Target, a Bacillota protein of the PD-(D/E)XK nuclease superfamily: MPAKRFICPNGDEINMYECLLRCPQGTRCMFLPTLRAVATSLERNLTKPSVTELLSGTRELYLKKITEYAVDPQKQLYALHGSAVHTITERHTSGNMLSEERLKNTTTTGKFDLYGQVLSNTDTTLGDLKITSSYKLMKALGYYKKDVETGEVYKTGVKKGQPKTRKELFTDGVRHVLDWALQLNYYRLLLEEENYTVSSMVIQALCRDTGLRIASERGITKTLYLIPINPISNHWLKRYMEAKAKRLQQAIETGVVPKKCSQRETWHGKKCEGYCTVSAQCKAIEDAQQVKSA

Starting design, a 76-residue minibinder: MDVKEILNRVDSMKDLDDEEFLDKADEFLDEIDELIYKGNKKFRKKARMMFPALLFPDGNDKKLKKEIKEEEEELR

Predicted starting complex, target first:
């Protein structure tokens, strides 16, 4: 059920215990304490699926529960970086704040980052801490470019007399935050079921490449941004997540592999290409189904 | 896709069984997110009526509530 192997830089798959105890390659690919932290971050012993697990594809989640798979430690370092920021932030909470608490209902568990009077002295906020690239942040802030006339015209060539333009940065507000909105809203639902009041939901995004030319060109000029998240209908969201949990449970009970993950769940296939740790198992299932149909 | 079609699609999901609901829900979420990214300003204004947190999470629920009521009256 948890990941059982690490992938070495040369492509070999090594049992995690063997990797941590003694590296079969002779020299470790990163410091041992770093490898241990990655291994610890992959441990999952929850009796109920988490919010983030249910938001992913059900086939992906099912395959991870029934098969042994390997993980490239290099691809896990980004998550470790985020965990370090959460740990430091947790040390500086007040007694009237909640941090890194796990809540549950009958179908689902969720571990939210931060809750309390963290922005306002009177109102409570559900906060989530993200470390992200300027690209992801540009998309979340809804930045895009438009051609704007400069006031000059071309003086020669095939375009002579046509207005010259340049691209300028615009936004019509926050967008492309669907997965963040689903996650935070479900944490809010769990909190409200425990009789906590949530007055606002906010992502605190730390941009890791601020100061670089590419970040400036994307319009990212600060290191930290606060991104407000609006509520979604509790009724609709609860039904959505409960149905996802039921689909998973039925797959576990019957042993029948769930249908292919949706376009939303796979980021239009991009997740399958480089981020899904069970993509090989999924491909084998798809190939077998095509042979049967032929 | 206009606001009436969006409202009809959301309403049509309530009576579906869970598997059909999940298929239609993911399809809907994917279409709305994609259309907002590529859609014109008029479409984006209308679409935010249904899932403001998904489309325009700016925190101004009062204004959006008023716009939804006005669109519902026009759709009658």
């Amino acid at each position: 059920m948890p990941a059982k192997r690490f992938i070495c830089p040369n492509g070999d798959e090594i049992n995690m215990y063997e990797c941590l105890l003694r590296c079969p390659q002779g020299t470790r690919c990163m410091f041992l304490p770093t490898l241990r932290a990655v291994a610890t971050s992959l441990e999952r012993n929850l009796t109920k699926p988490s919010v983030t697990e249910l938001l992913s594809g059900t086939r992906e989640l099912y395959l991870k529960k029934i098969t042994e798979y390997a993980v490239d430690p290099q691809k896990q370092l980004y998550a470790l970086h985020g965990s370090a920021v959460h740990t430091i932030t947790e040390r500086h909470t007040s007694g009237n704040m909640l941090s890194e608490e796990r809540l549950k209902n009958t179908t689902t568990t969720g571990k939210f980052d931060l809750y309390g009077q963290v922005l306002s002295n009177t109102d409570t906020t559900l906060g989530d801490l993200k470390i992200t690239s300027s690209y992801k942040l540009m998309k979340a802030l809804g930045y895009y470019k438009k051609d704007v006339e400069t006031g000059e015209v071309y003086k020669t060539g095939v375009k002579k007399g046509q207005p010259k333009t340049r691209k300028e940065l615009f936004t019509d507000g926050v967008r492309h935050v669907l997965d963040w909105a689903l996650q935070l809203n479900y944490y809010r639902l769990l909190l409200e079921e425990e009789n906590y009041t949530v007055s606002s939901m906010v992502i605190q995004a730390l941009c890791r490449d601020t100061g670089l030319r590419i970040a400036s060109e994307r319009g990212i000029t600060k290191t930290l941004y606060l991104i407000p998240i609006n509520p979604i209908s509790n009724h609709w969201l609860k039904r959505y997540m409960e149905a996802k949990a039921k689909r998973l449970q039925q797959a576990i009970e019957t042993g029948v592999v769930p249908k292919k993950c949706s376009q939303r769940e796979t980021w239009h296939g991009k997740k399958c290409e480089g981020y899904c740790t069970v993509s090989a198992q999924c491909k084998a299932i798809e190939d077998a189904q095509q042979v049967k149909s032929a | 896709m206009d606001v009436k079609e969006i409202l009809n699609r959301v309403d049509s999901m309530k009576d579906l069984d869970d598997e059909e609901f999940l298929d239609k829900a993911d399809e809907f979420l994917d279409e709305i997110d994609e259309l907002i990214y590529k859609g014109n300003k008029k479409f984006r204004k209308k679409a935010r009526m249904m899932f403001p947190a998904l489309l325009f999470p700016d925190g101004n629920d009062k204004k959006l509530k008023k716009e939804i009521k006005e669109e519902e009256e026009e759709l009658r």

The site centred on a helical stretch of the target, where Trp236 and Tyr240 offered aromatic surfaces beside the basic Arg239, Lys246 and Arg247. The binder's second helix lay along it, with Phe21, Leu22, Ala25 and Leu29 against the rings and Asp18, Glu19 and Asp23 forming salt bridges. Its third helix reached the target's Ile232. All structures and binding effects described here were computed, not measured. Each round edited the baseline, the best design so far; residues numbered above 76 always belong to the target.

Round 1 introduced Glu19Asp, Arg48Ile and Leu55Ser, and predicted affinity increased. Asp19 kept the salt bridge to Arg247 and added a backbone hydrogen bond with it. Two positions on the third helix gained steady partners: Ile48 met Val174, and Ser55 hydrogen-bonded to the backbone of Pro231. The pose also shifted, letting Asp30 bond to Ser262 and the Gln263 backbone, so no single edit could take the credit. All three were carried forward.

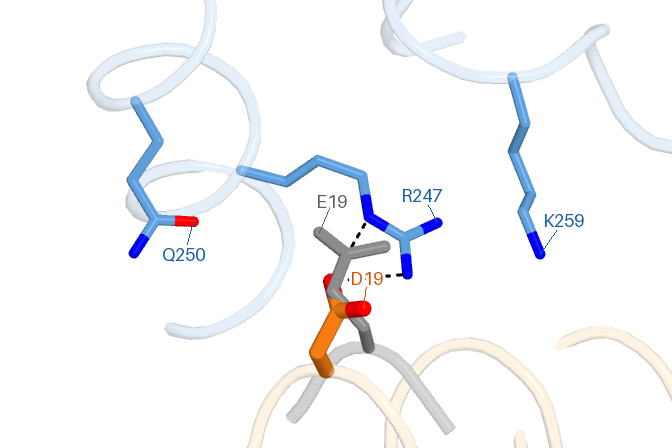
Glu19Asp near the target's Arg247, Gln250 and Lys259, with the old side chain gray, the new one orange and target residues blue. Each close-up shows one of several predicted models, with close polar atoms joined by dashes; the description keeps to bonds found in a majority of the models.

Round 2 combined Asp26Asn, Phe43Asp, Phe51Tyr and Pro57Ala, and came out ahead in the prediction. Asn26 kept the hydrogen bond to Tyr240 while removing a negative charge near Glu265, plausibly easing repulsion. Tyr51 retained its ring contacts with Leu178, Ala181 and Ile232 and added hydrogen bonds to Asn185 and the Asn230 backbone. Ala57 touched Trp236 where proline had touched Ser233, and position 43 stayed out of contact. This design became the baseline.

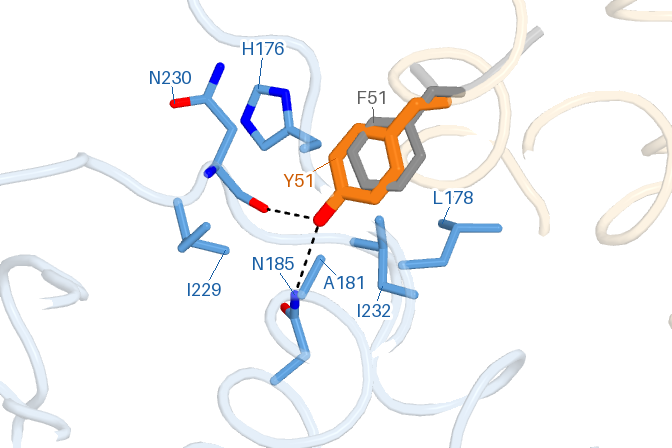
Phe51Tyr among the target's Leu178, Ala181, Asn185, Asn230 and Ile232.

With Asp30Ala, Asp33Asn, Lys38Arg and Leu54Phe in round 3, predicted binding was weaker. Ala30 lost the hydrogen bonds to the Ser262–Arg264 segment, and Asn33 lost the one to His268. Phe54 reached Leu178 but gave up leucine's backbone bond with Ser233, while position 38 had no steady partner either way. Added nonpolar contact apparently did not repay the polar losses.

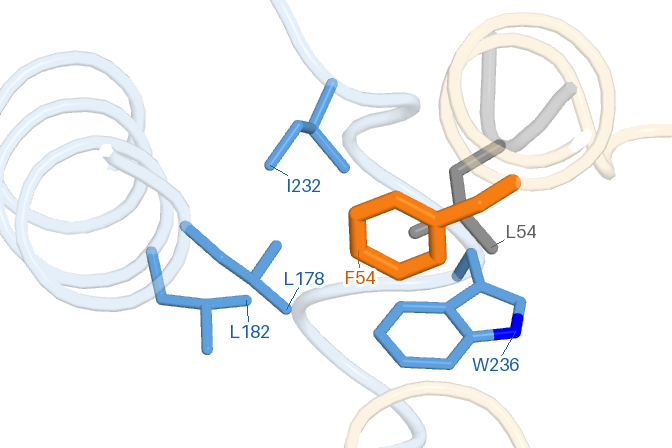
Leu54Phe beside the target's Leu178, Ile232 and Trp236.

Round 4 brought Lys14Trp, Asp23Trp, Arg44Leu and Asp58Leu, and predicted affinity decreased sharply. Arg44 had formed a salt bridge with Asp172, bonded to the Gly142 backbone and rested against Tyr144 and Arg175; leucine touched only His176. Trp23 forfeited salt bridges to Arg247 and Lys259, and Leu58 a hydrogen bond to Ser233. New contacts from Trp14 and Leu58 to His235 seemed poor compensation.

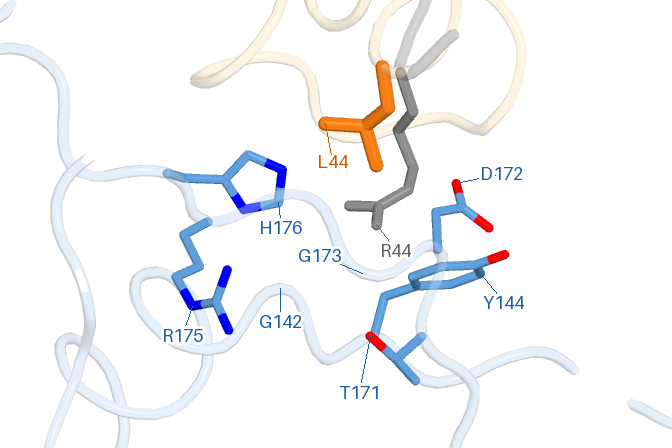
Arg44Leu near the target's Gly142, Tyr144, Asp172, Arg175 and His176.

The round 5 variant, with Asp19Tyr, Asn26Phe, Ile36Asp and Glu73Asn, was predicted to bind far worse. It could not be placed reliably on the target, so its contacts were unknown. Aromatic rings replaced the polar partners of Arg247 and Tyr240, a possible cause. Ile36 had leaned on Arg175, and Glu73 had no steady partner.

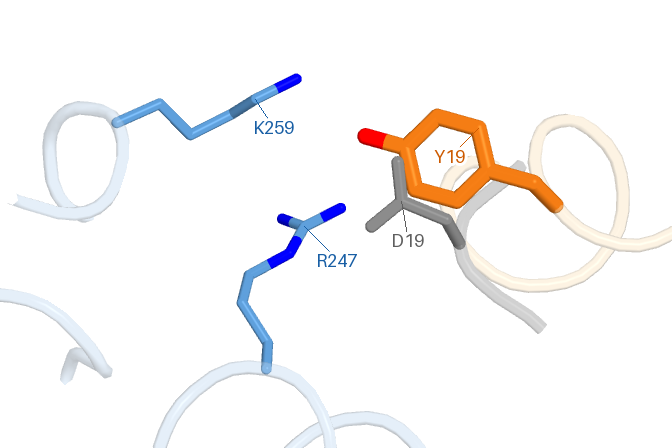
Asp19Tyr near the target's Arg247 and Lys259, with the variant laid onto the baseline's pose.

Round 6 tested Phe21Trp, Leu29Ile, Ile36Glu and Leu54Ile, which together came out behind in the prediction. Trp21 and Ile54 kept their predecessors' partners, and Glu36 gained hydrogen bonds with His176. However, Ile29 exchanged Leu178 for Arg264, and the binder's Met13 and Ala25 lost touch with Trp236. The fit around that ring may depend on shape as well as hydrophobicity.

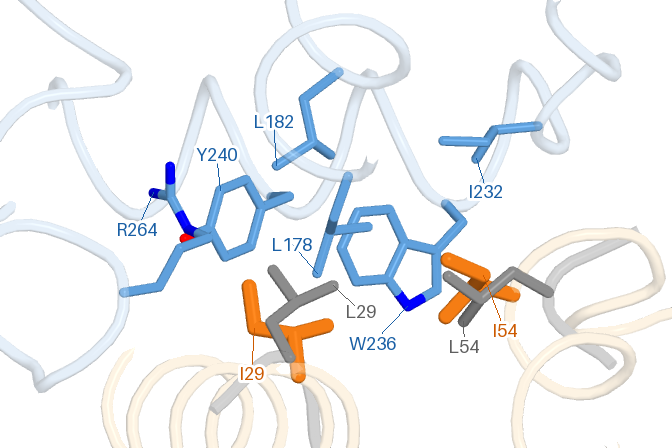
Leu29Ile and Leu54Ile around the target's Leu178, Ile232, Trp236 and Tyr240.

In round 7, Asp17Ser, Ala25Ser, Glu34Ala and Glu73Lys were jointly predicted to be deleterious. Ser25 gained a hydrogen bond to Trp236, but placed a hydroxyl against aromatic rings, where shedding its water may have been costly. Ala34 lost most of glutamate's contact with His268, and the unedited Leu54 parted from Ile232. Positions 17 and 73 had little or no contact before or after.

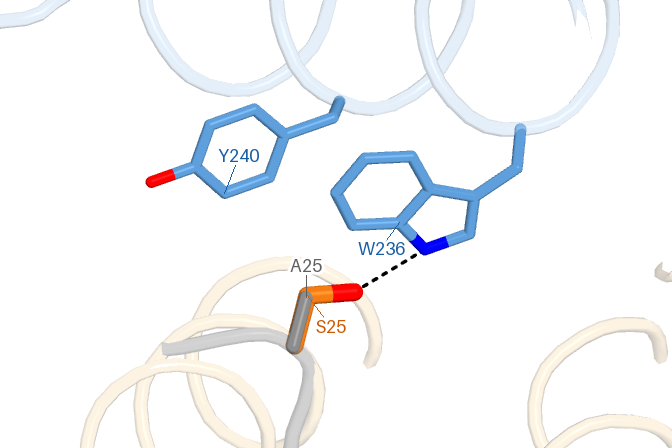
Ala25Ser against the target's Trp236 and Tyr240.

Round 8 made Phe21His, Asp30Glu, Arg44Gln and Asp58Glu, and predicted binding was much weaker. His21 no longer met Trp236, Gln44 kept only a contact with Asp172, without the salt bridge, and Glu58 lost the bond to Ser233. Glu30 gained a salt bridge to Arg264 but surrendered the Gln263 backbone bond. Even chemically similar replacements could thus drop specific interactions.

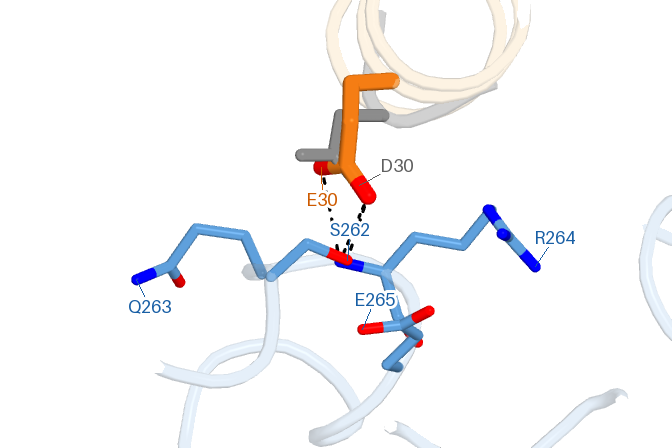
Asp30Glu beside the target's Ser262, Gln263, Arg264 and Glu265.

Leu22Asp, Tyr51Phe and Pro52Lys followed in round 9 and were predicted to be neutral overall. Asp22 traded contacts with Tyr240, Ala243 and Lys244 for a salt bridge to Arg247, and position 52 stayed out of contact. Phe51 lost both hydrogen bonds but still met Leu178, Ala181 and Ile232. The tyrosine hydroxyl therefore appeared dispensable, unless another edit masked its loss. The baseline stood.

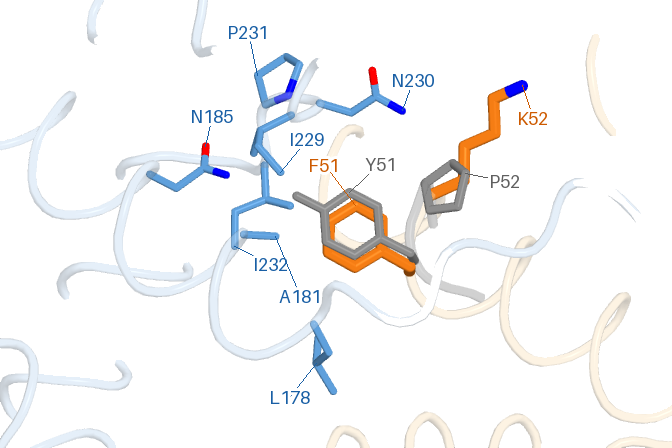
Tyr51Phe and Pro52Lys near the target's Leu178, Ala181, Asn185, Asn230 and Ile232.

Round 10 paired Lys14Ala and Phe21Leu with Asp23Glu and Glu34Tyr, and predicted affinity decreased. Leu21 touched only Arg239, whereas phenylalanine had also spanned Trp236 and Tyr240. Glu23 kept the negative charge yet lost both salt bridges, suggesting that side-chain length mattered. Ala14 made a backbone bond with Arg239, and Tyr34 preserved the His268 contact.

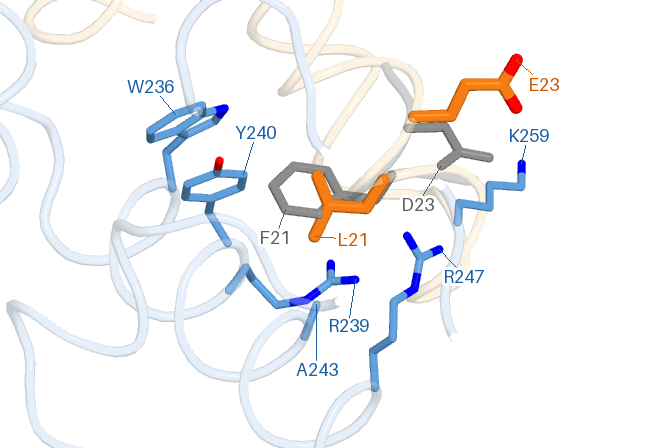
Phe21Leu and Asp23Glu near the target's Trp236, Arg239, Tyr240, Arg247 and Lys259.

After Asp19Glu, Asp33Glu and Ile36Met in round 11, predicted binding was essentially unchanged. Glu19 lost the backbone bond but kept the salt bridge to Arg247, so either acid seemed to serve. Glu33 moved its hydrogen bond from His268 to His176 and approached the like-charged Asp179, while Met36 swapped Arg175 for Val174 and His176. These exchanges may have balanced, and none was kept.

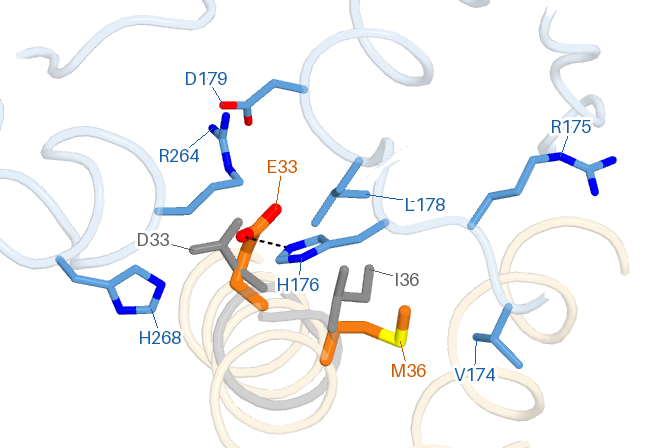
Asp33Glu and Ile36Met near the target's Val174, Arg175, His176, Asp179 and His268.

Round 12, with Lys14Arg, Leu29Val, Asp30Ala and Leu54Phe, was predicted to bind worse. Arg14 gained a backbone bond with Arg239, but the shorter Val29 reached neither Leu178 nor Tyr240. As in round 3, Ala30 lost its hydrogen bonds and Phe54 lost the backbone link to Ser233. Because those two edits again came together, their effects could not be separated.

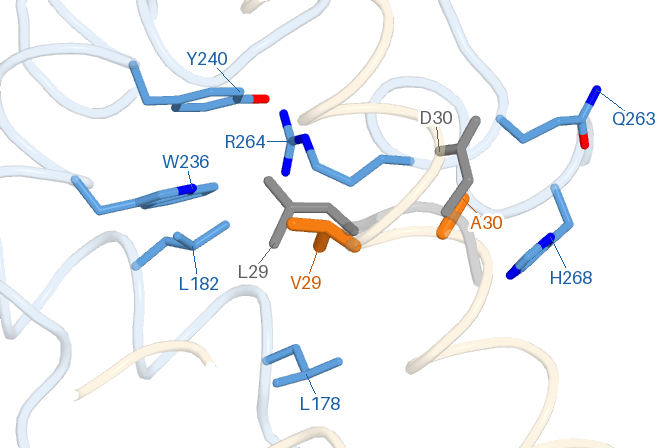
Leu29Val and Asp30Ala near the target's Leu178, Trp236, Tyr240, Gln263 and Arg264.

Round 13 introduced Tyr37Ala, Ser55Ala, Lys62Glu and Lys69Asn, and came out level in the prediction. Ala37 lost contact with Lys139, and Ala55 lost the hydrogen bond to Pro231, suggesting that neither interaction contributed much. Positions 62 and 69, on the fourth helix, had no steady partners before or after. The baseline was retained.

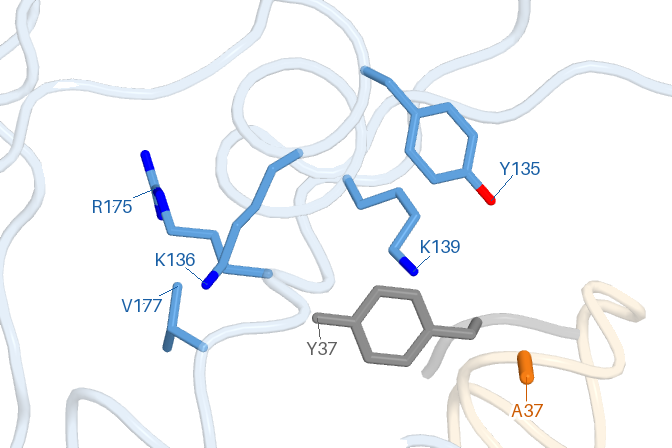
Tyr37Ala near the target's Tyr135, Lys136 and Lys139.

For Phe21His, Leu22Glu, Asp33Ala and Arg44Tyr in round 14, predicted affinity decreased steeply. Tyr44 only grazed Asp172, abandoning arginine's network, and Ala33 lost the bond to His268. His21 kept all of phenylalanine's partners this time, though with a more polar ring. Glu22 kept leucine's partners and added a salt bridge to Arg247. The loss of Arg44, shared with rounds 4 and 8, was a likely contributor.

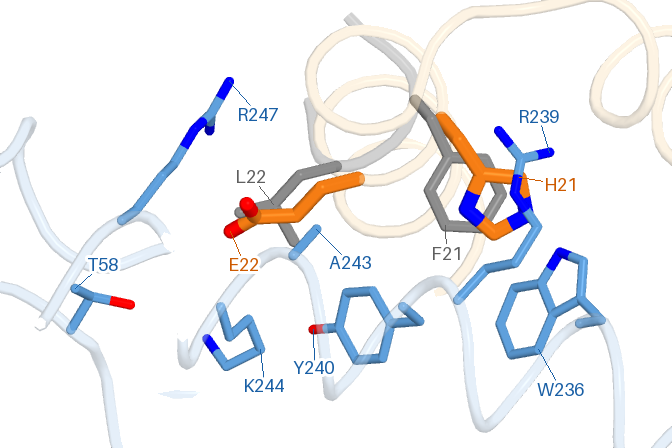
Leu22Glu and Phe21His beside the target's Trp236, Arg239, Tyr240, Lys244 and Arg247.

Round 15 combined Phe21Gln, Asp23Glu, Asp30His and Ala57Ile, and came out far behind in the prediction. No dependable binding arrangement emerged, so new contacts could not explain the result. The edits replaced two of Trp236's neighbours, Phe21 and Ala57, along with the aspartates that had held Arg247, Lys259 and Ser262.

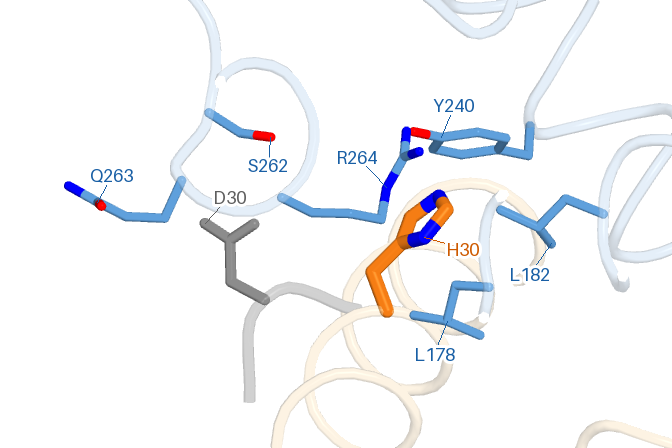
Asp30His near the target's Ser262, Gln263 and Arg264, with the variant laid onto the baseline's pose.

In round 16, Leu7Phe, Ile36Gln, Tyr37Ala and Asp58Gly were together predicted to be neutral. Position 7 stayed out of contact, Gln36 moved from Arg175 to His176, and Ala37 again released Lys139. Gly58 lost the hydrogen bond to Ser233, but the backbone of Ala57 gained one, perhaps substituting for it. The baseline did not change.

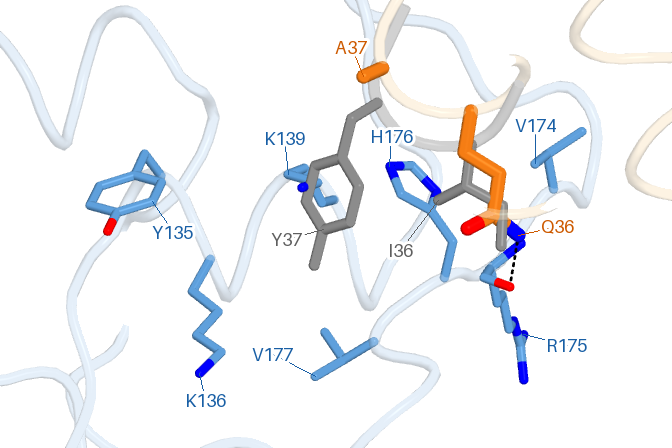
Ile36Gln and Tyr37Ala near the target's Lys139, Arg175 and His176.

The best design was therefore that of round 2, carrying Glu19Asp, Asp26Asn, Phe43Asp, Arg48Ile, Phe51Tyr, Leu55Ser and Pro57Ala. It was predicted to bind far better than the start, with a confidently modelled interface.

Final design: MDVKEILNRVDSMKDLDDDEFLDKANEFLDEIDELIYKGNKKDRKKAIMMYPALSFADGNDKKLKKEIKEEEEELR

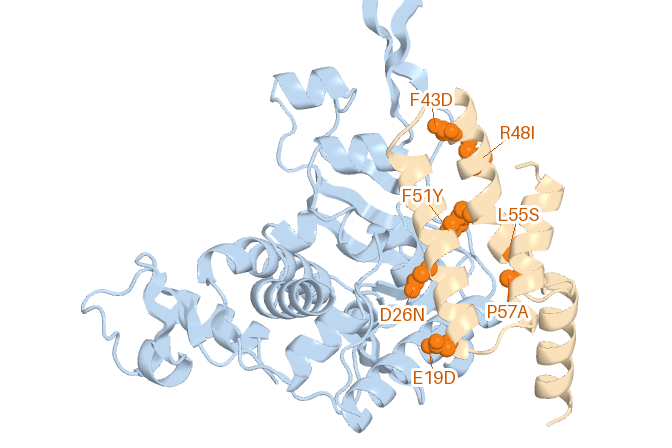
The final complex, with the target pale blue, the binder pale orange and side chains that differ from the start as orange spheres.

Since edits always came in groups, the lessons for single positions were inferences. The predictions favored a closely fitted nonpolar face against the target's Trp236, Tyr240, Leu178 and Ile232, built from the binder's Phe21, Ala25, Leu29 and Leu54, with tyrosine or phenylalanine at 51. Around it they favored acids at 18 and 19 facing Arg239, Lys246 and Arg247, aspartate at 23 for Arg247 and Lys259, and aspartate at 30 for the Ser262–Arg264 segment. Neutral, polar asparagine appeared to suit position 26, between Tyr240 and Glu265. Arginine at 44, paired with Asp172, stood out because every variant lacking it was predicted to bind far worse.

Positions 22, 33, 36, 37, 55 and 58 tolerated at least some change, as did the fourth helix. The predictions argued against replacing Phe21 or Arg44, reshaping the leucines at 29 and 54, lengthening or neutralizing the aspartates at 23 and 30, and trading established polar contacts for hydrophobic bulk.